User: A tryptophan on one of the target's strands lies beside a largely helical patch. The target is a PIN domain-containing protein, possibly just one domain of it, and the binder is a 74-residue minibinder.

Target sequence: MKVELRLPAEAPANEPARPVVVDTNVALDLLIFSDPRTAPLRTLLAQGRLAWIATQVMRDELERVLAYPHIVERMNYYRVSAEQVLAAFDAQARLVEIAPKVAYVCKDADDQKFIDLAAAHRAILLSKDKAVICMRKRLVNLGADVATEVVWAPANEAAASVLA

Starting binder: MTPEEKFKKLWKEFKKEIEKSPSPWLRNFFFGQFYSYFQLMIAANKKSQKKIYKQFKKQKEEFDKILEKELKNQ

The predicted pose of the binder on its target:
């Protein structure tokens, strides 16, 4: 299921960085696969318009996943090492304290930590997991915006001119 | 120049960068930038959407072939 969060290509003046929580699968798309759908996320992080937050537990999960045989095979194809992936994570994500558990329980217990953190920080939560996406409307009540990917909003005059 | 013609011309520029790239990671990176322009093009040009989607499908197939060729040459 595809749920797009639309953000403008040109930042509004004096826009504060919004925290973003990235589940492990989306982190792999960004760091290992350089998945084309993560290109807006990569740009927003580089521009400081989004601030990637995570907990140590989430980093530990990433490190374990990098040892999975099928992930190792994918890393070999893309010519990235687990060390490089973890270094890229450490350079881009800011580690924060574990958030309190919210009242809304995710059917996938492994994803509860991402939901809890996104709610605590009123963050964007990027996940492809149906169990997380199904909670999208409930999480809006807590200030969290759940999406499968970030996409550029329709161009204003300046953005349309660049495409011309 | 029509939106679909501009989009096809833009692909030629990105294809050059992709073919020069030394790794699949960088090839995906450049194709990701092109994918972002695809999103902007379809959002801005509703009447041309079907033609632009059709072009993108062919360009994605072209990209996949570039990656496959690189593996054979290793």
């Amino acid at each position: 299921m595809k749920v797009e969060l639309r953000l403008p290509a040109e930042a509004p003046a004096n826009e504060p960085a919004r925290p973003v929580v990235v589940d492990t699968n989306v982190a792999l798309d960004l760091l290992i696969f350089s998945d084309p759908r993560t290109a807006p996320l990569r740009t927003l992080l580089a521009q400081g318009r989004l601030a990637w937050i995570a907990t140590q537990v989430m980093r530990d999960e990433l490190e374990r996943v990098l040892a999975y045989p099928h992930i190792v095979e994918r890393m070999n194809y893309y010519r990235v090492s687990a060390e490089q992936v973890l270094a890229a994570f450490d350079a881009q994500a800011r580690l924060v304290e574990i958030a309190p558990k919210v009242a809304y329980v995710c059917k996938d217990a492994d994803d509860q930590k991402f939901i809890d953190l996104a709610a605590a920080h009123r963050a964007i939560l990027l996940s492809k997991d149906k169990a997380v996406i199904c909670m999208r409307k409930r999480l809006v009540n807590l200030g969290a915006d759940v999406a499968t990917e970030v996409v550029w909003a329709p161009a204003n005059e300046a953005a349309a001119s660049v495409l011309a | 120049m029509t939106p679909e013609e501009k989009f096809k011309k833009l692909w030629k520029e990105f294809k050059k960068e992709i073919e020069k790239s030394p790794s699949p990671w960088l090839r995906n990176f450049f194709f990701g930038q092109f994918y972002s322009y695809f999103q902007l093009m379809i959002a801005a040009n509703k009447k041309s959407q079907k033609k632009i989607y059709k072009q993108f499908k062919k360009q994605k197939e072209e990209f996949d072939k570039i990656l496959e060729k690189e593996l054979k040459n290793q």

Advisor: Every structure and outcome here is computed, and none is measured. Each round is compared with the baseline, the best design so far.

User: Is predicted binding lower or higher with asparagine in place of the binder's Trp25 and Phe29, and glutamate in place of Gln39?

Advisor: Much lower. These second-helix residues originally touch the target's Leu31, Ser34, Val80, Arg42 and Val151. The variant has no reliable pose, perhaps through losing two aromatic rings, though the replacements cannot be separated.

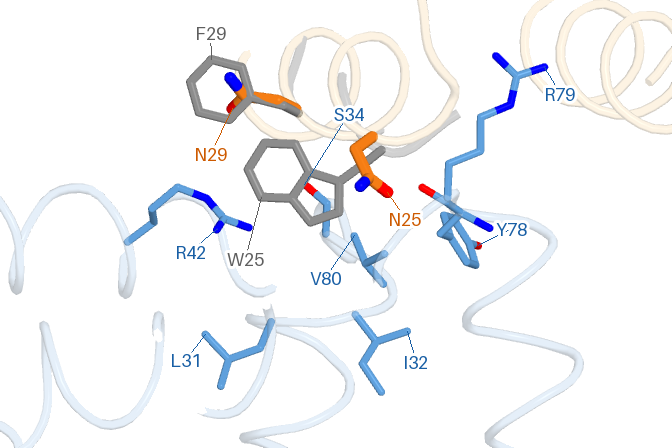
Asparagines at binder positions 25 and 29 near target Leu31, Ser34 and Arg42, with old side chains gray, new ones orange and target residues blue. These views use one predicted model apiece and draw its polar contacts as dashes; the text counts only contacts that most of the models share.

User: Is modelled binding preserved, improved or reduced with glutamine in place of Leu40, on the same helix?

Advisor: Reduced. Leucine rests against the target's Trp152, and with polar glutamine the binder finds no dependable placement.

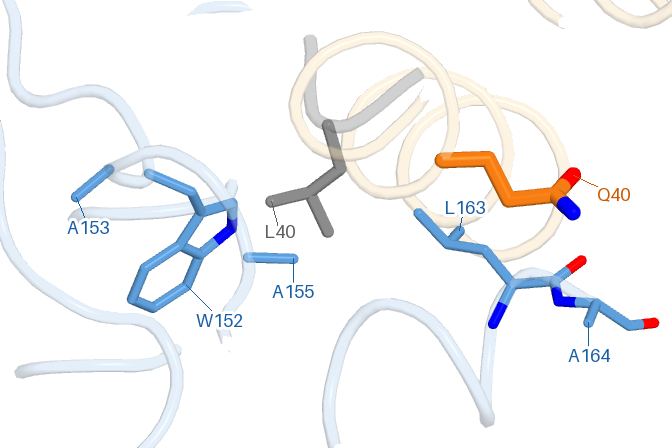
Glutamine in place of Leu40, overlaid on the earlier pose near target Trp152.

User: Explain the expected effect of glycine in place of Ser36, methionine in place of Tyr37 and glutamine in place of Leu40.

Advisor: They boost predicted binding greatly and become the baseline. The pose shifts, and the backbones of Gly36 and Met37 hydrogen-bond to the target's Trp152 and Thr43. Gln40 lies against the target's Trp152 and Ala9, bonding to Ala9's backbone and Gln47. Since glutamine alone hurts, it apparently depends on its new neighbours, perhaps on glycine allowing a closer approach.

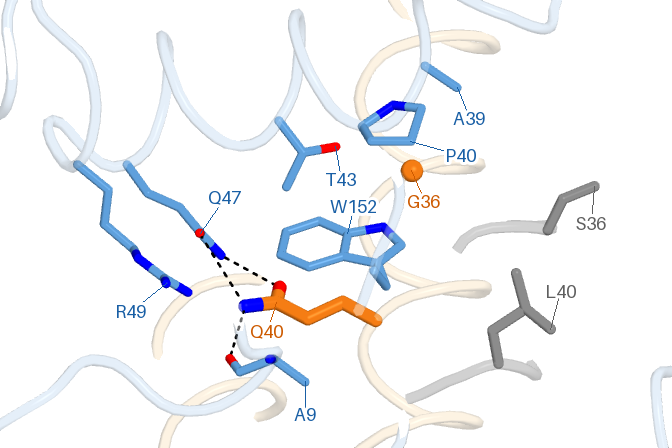
Gly36 and Gln40 among target Ala9, Gln47 and Trp152.

User: Is predicted binding lower or higher with glutamine in place of Phe29, aspartate in place of Gln33 and serine in place of Gln55?

Advisor: Neither; it is essentially the same, so the baseline stays. Gln29 trades packing for hydrogen bonds to the target's Arg42 and Leu31 backbone, and Asp33 forms a salt bridge with Arg42. Third-helix position 55 loses its bond to the target's Gln47, so gains and losses may cancel.

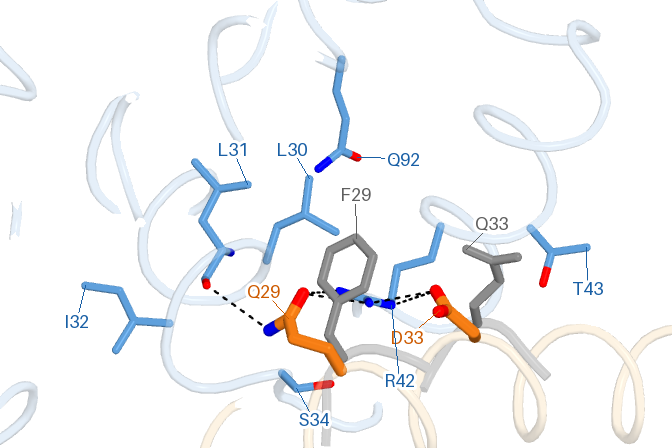
Gln29 and Asp33 near target Leu31 and Arg42.

User: Does leucine in place of Gln33 preserve, improve or reduce modelled binding?

Advisor: It improves it and is carried forward. Both residues touch the target's Arg42 and bond through their backbone to Thr43, but leucine packs against Thr43 rather than Ala46. It probably suits the nonpolar parts of those side chains.

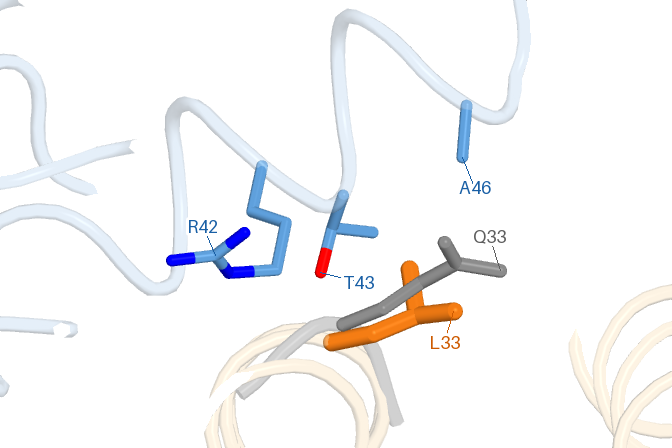
Leucine in place of Gln33 beside target Arg42, Thr43 and Ala46.

User: What do leucine in place of Pro22 and Phe29, and glutamine in place of Asn28, do?

Advisor: They sharply erode predicted binding. Leu22, in a loop, makes no lasting contact. Positions 28 and 29 leave the target's Ser34 and Arg42 for its Phe33, and the binder's Trp25 loses its bond to the target's Leu31, suggesting that this end of the helix is unseated.

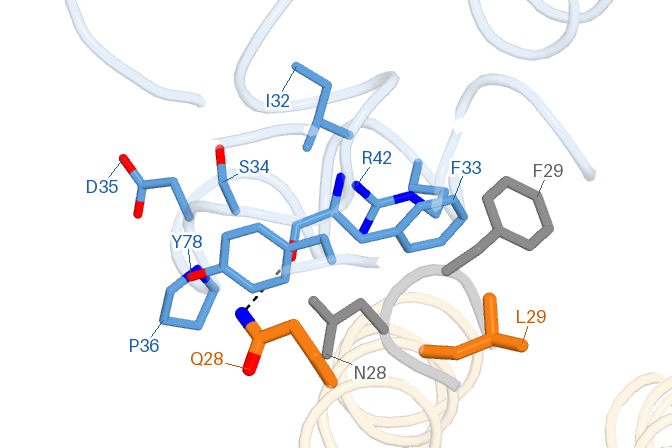
Gln28 and Leu29 near target Phe33, Ser34 and Arg42.

User: Is expected binding lower or higher with glutamine in place of Ala44, at the second helix's far end?

Advisor: Far lower. Alanine only grazes the target. Glutamine reaches the target's Ala9, but the binder's Asn45 loses its hydrogen bond to the target's Glu10, so the longer side chain may displace the adjoining loop.

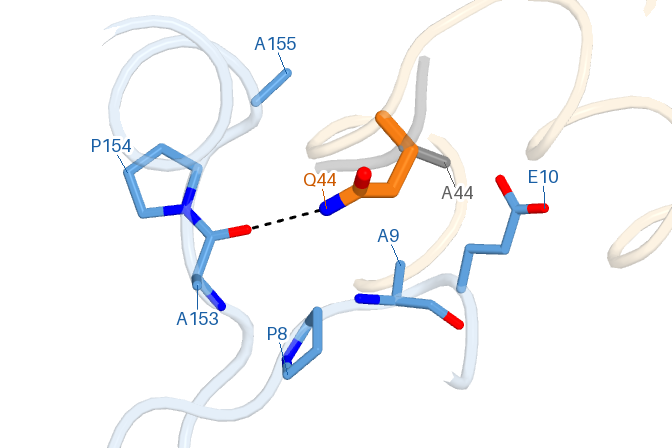
Glutamine in place of Ala44 near target Ala9 and Glu10.

User: Is modelled binding preserved with methionine in place of Asn28 and Asn45, and asparagine in place of Ala44?

Advisor: It is greatly reduced. The original asparagines bond to the target's Ser34 and Glu10, and no convincing pose remains. Methionine cannot reproduce Asn45's side-chain bond, but position 44 could also be responsible.

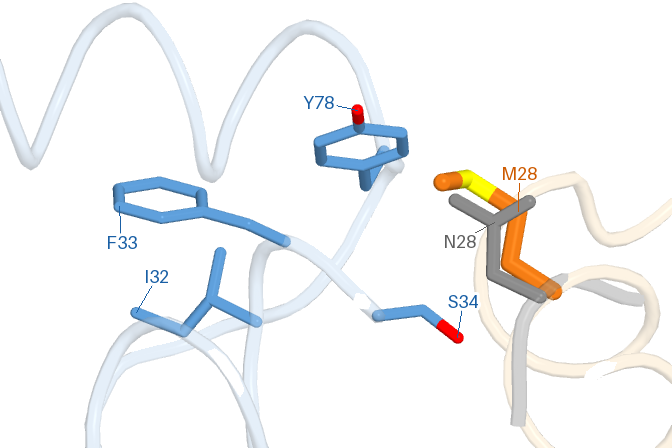
Methionine in place of Asn28 near target Ser34 and Tyr78.

User: Explain the effect of phenylalanine in place of Leu33, methionine in place of Gln40 and arginine in place of Gln59.

Advisor: They erode predicted binding severely. The placement becomes uncertain, leaving the cause open. Methionine lacks the amide that bonds to the target's Ala9 and Gln47, and phenylalanine may crowd its Arg42. Gln59, on the third helix, has little contact to lose.

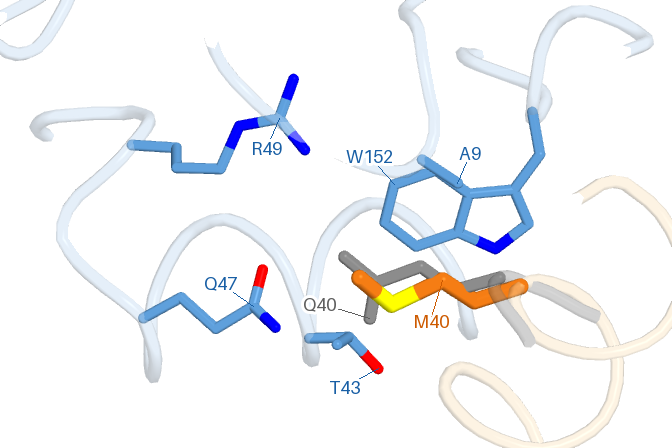
Methionine in place of Gln40 near target Ala9, Gln47 and Trp152.

User: Does isoleucine in place of Gln39 lower or raise predicted binding?

Advisor: It lowers it greatly. Glutamine merely brushes the target's Pro40, Trp152 and their neighbours, yet the variant has no trustworthy pose. The contacts do not explain this.

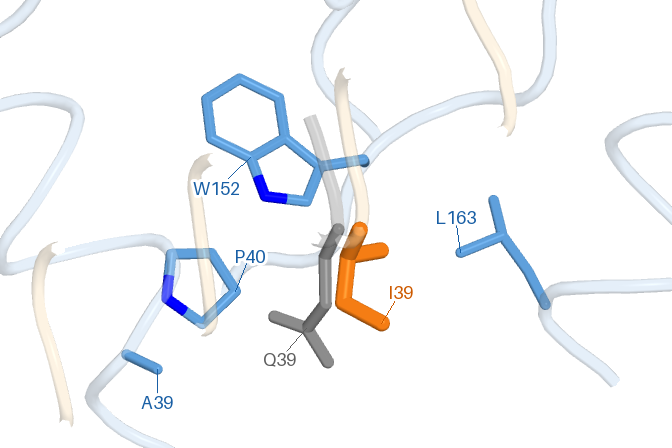
Isoleucine in place of Gln39, overlaid on the baseline pose near target Pro40 and Trp152.

User: Is modelled binding preserved, improved or reduced with glutamate in place of Pro24, phenylalanine in place of Trp25 and serine in place of Gln59?

Advisor: Preserved, and the baseline stays. At the second helix's start, Glu24 gains a salt bridge with the target's Arg79. Phe25 keeps the packing against the target's Val80, Gln84 and Ala88 but loses the hydrogen bonds, a loss the salt bridge may offset. Ser59 stays clear of the target.

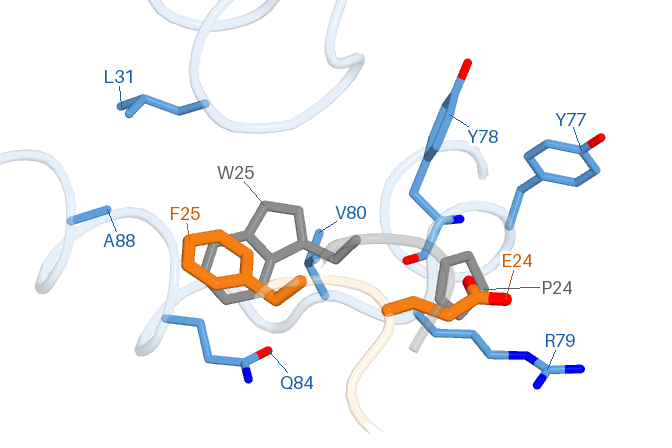
Glu24 and Phe25 near target Arg79, Val80, Gln84 and Ala88.

User: What follows from alanine in place of Phe29 and Gly32, and phenylalanine in place of Ala44?

Advisor: Expected binding drops steeply. Ala29 nearly lets go of the target's Arg42, while Ala32 presses against it and Phe44 meets the target's Ala9 and Glu10. The binder's Asn28 loses the target's Ser34, so added bulk may lever the helix out of position.

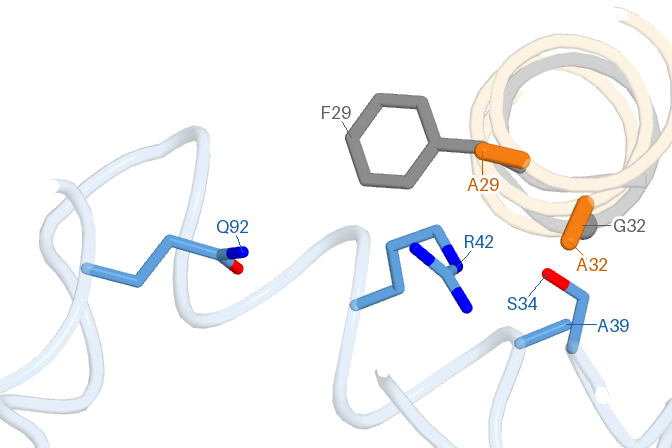
Ala29 and Ala32 near target Ser34 and Arg42.

User: Is predicted binding lower or higher with arginine in place of Gln40?

Advisor: Much lower. Glutamine fits among the target's Ala9, Gln47 and Trp152, whereas arginine yields no settled pose. It is longer, charged and unable to accept side-chain hydrogen bonds, any of which could matter.

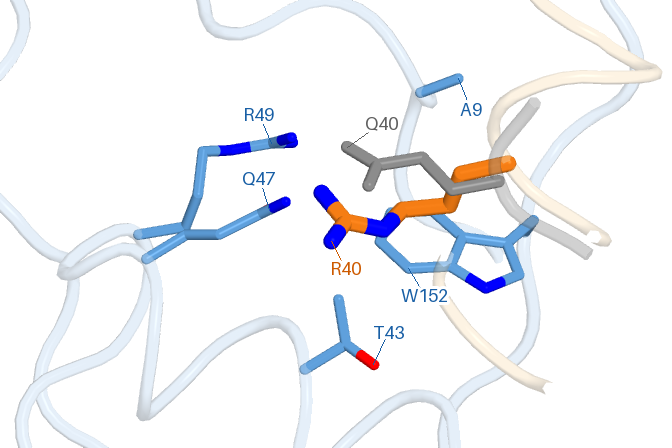
Arginine in place of Gln40, overlaid on the baseline pose near target Ala9, Gln47 and Trp152.

User: Is modelled binding improved or reduced with serine in place of Pro22, alanine in place of Gly36 and aspartate in place of Ser48?

Advisor: Heavily reduced. No reliable pose emerges. A methyl group at 36 might obstruct the backbone bond to the target's Trp152, and Asp48, on the third helix, might repel its Glu10. Pro22 only skims its Arg79.

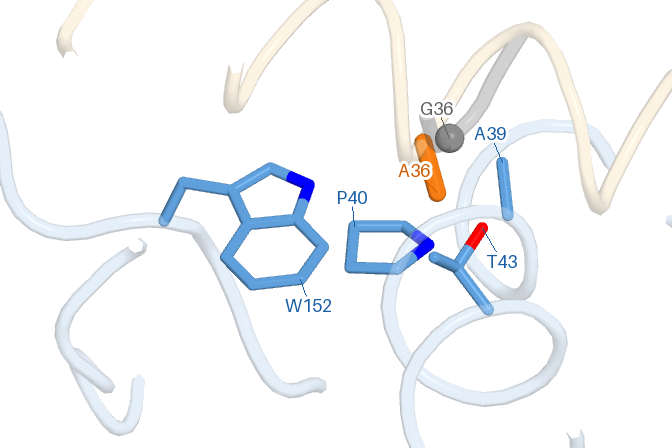
Alanine in place of Gly36, overlaid on the baseline pose near target Pro40 and Trp152.

User: Explain how proline in place of Ala44 changes things.

Advisor: It erodes predicted binding badly. Proline hardly reaches the target's Pro154, and the binder's Leu33 and Met37 both lose contacts with the target's Thr43. Lacking a backbone amide hydrogen, proline may distort the helix end.

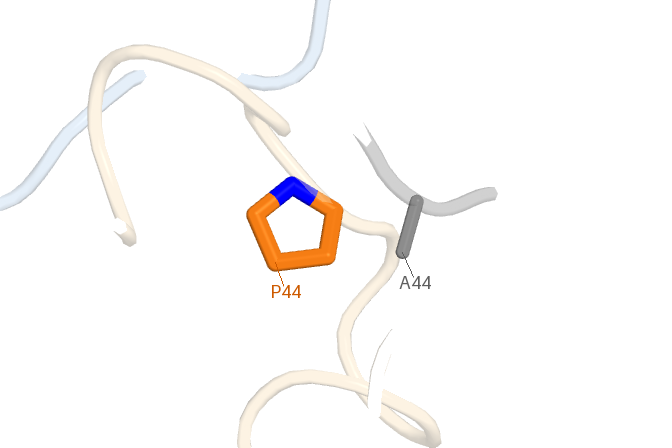
Proline in place of Ala44, with no target residue near enough to draw.

User: Is expected binding lower or higher with leucine in place of Gln40, tyrosine in place of Ser48 and glutamate in place of Gln55?

Advisor: Far lower. Gln40 and Gln55 both bond to the target's Gln47, and Ser48 touches its Glu10. The variant cannot be placed with confidence, plausibly because that polar network is disrupted.

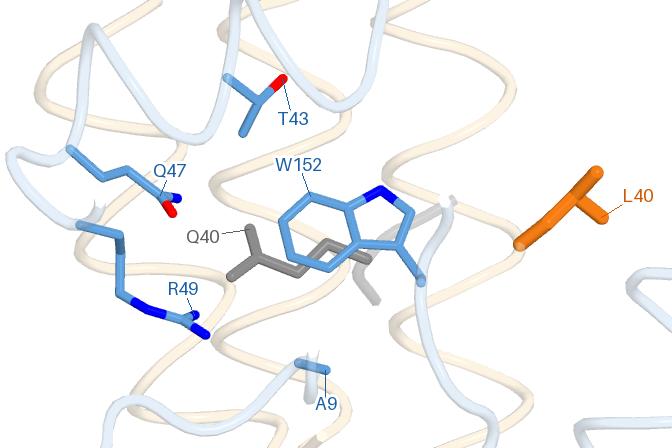
Leucine in place of Gln40, overlaid on the baseline pose near target Gln47 and Trp152.

User: Is modelled binding preserved, improved or reduced with asparagine in place of Ser23, glutamine in place of Phe29 and proline in place of Lys46?

Advisor: Improved, and all three join the baseline. Gln29 exchanges packing on the target's Arg42 for hydrogen bonds to it and to Leu30's backbone. Asn23, in a loop, only brushes the target, and Pro46, on the third helix, makes no lasting contact. Gln29 also appears in an earlier neutral set, so its own share is uncertain.

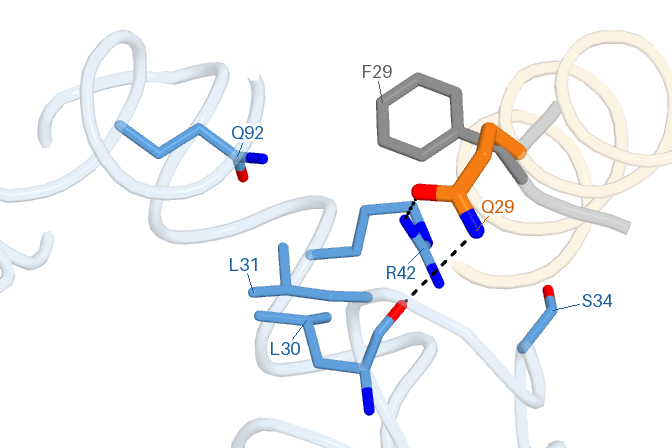
Glutamine in place of Phe29 near target Leu30 and Arg42.

User: Explain the effect of leucine in place of Phe7, threonine in place of Gly32 and phenylalanine in place of Glu70.

Advisor: They erode predicted binding greatly. Thr32 gains a bond to the target's Arg42, but the binder's Leu33 loses its packing on the target's Thr43 and Ala46, suggesting crowding. Positions 7 and 70, on the first and third helices, make little or no contact, though they could affect the fold.

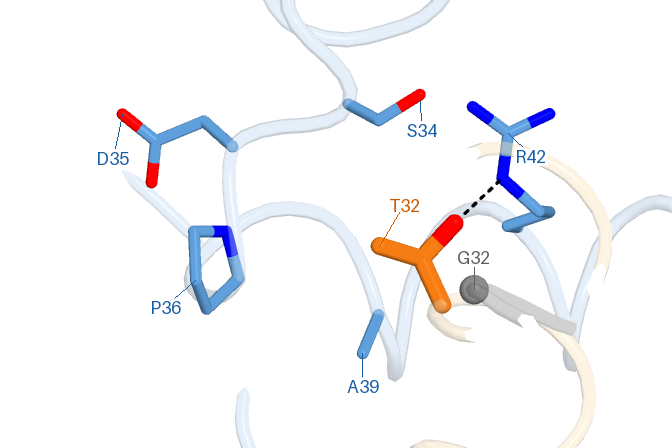
Threonine in place of Gly32 near target Ser34, Ala39 and Arg42.

User: Which design is best overall, and what does this target want?

Advisor: The best carries Asn23, Gln29, Leu33, Gly36, Met37, Gln40 and Pro46. It has a confidently modelled interface and is predicted to bind far better than the start.

Final binder: MTPEEKFKKLWKEFKKEIEKSPNPWLRNQFFGLFYGMFQQMIAANPKSQKKIYKQFKKQKEEFDKILEKELKNQ

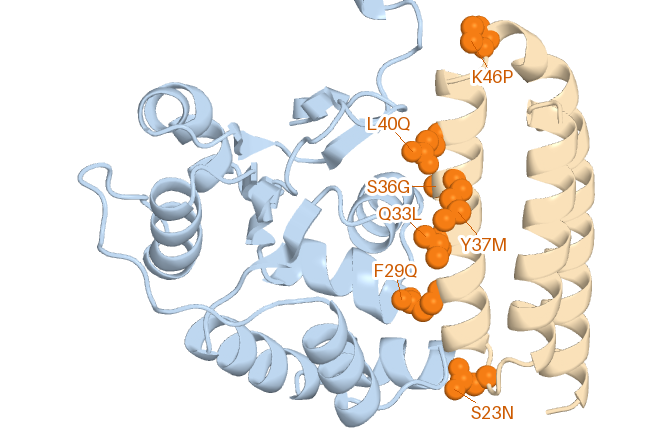
The final complex, with the target pale blue, the binder pale orange and changed side chains as orange spheres.

The predictions favor an interface carried by the binder's second helix. They favor an aromatic ring at 25 against the target's Val80, Gln84 and Ala88, and leucine at 33 against its Arg42 and Thr43. Glutamine at 29 can bond to that arginine. Glutamine at 40 suits the target's Ala9, Gln47 and Trp152 when accompanied by Gly36 and Met37, whose backbones also bond to the target.

They disfavor arginine at 40, isoleucine at 39, and glutamine or proline at 44. Keeping glycine at 32 and 36 also looks safer, although that evidence comes only from combined replacements.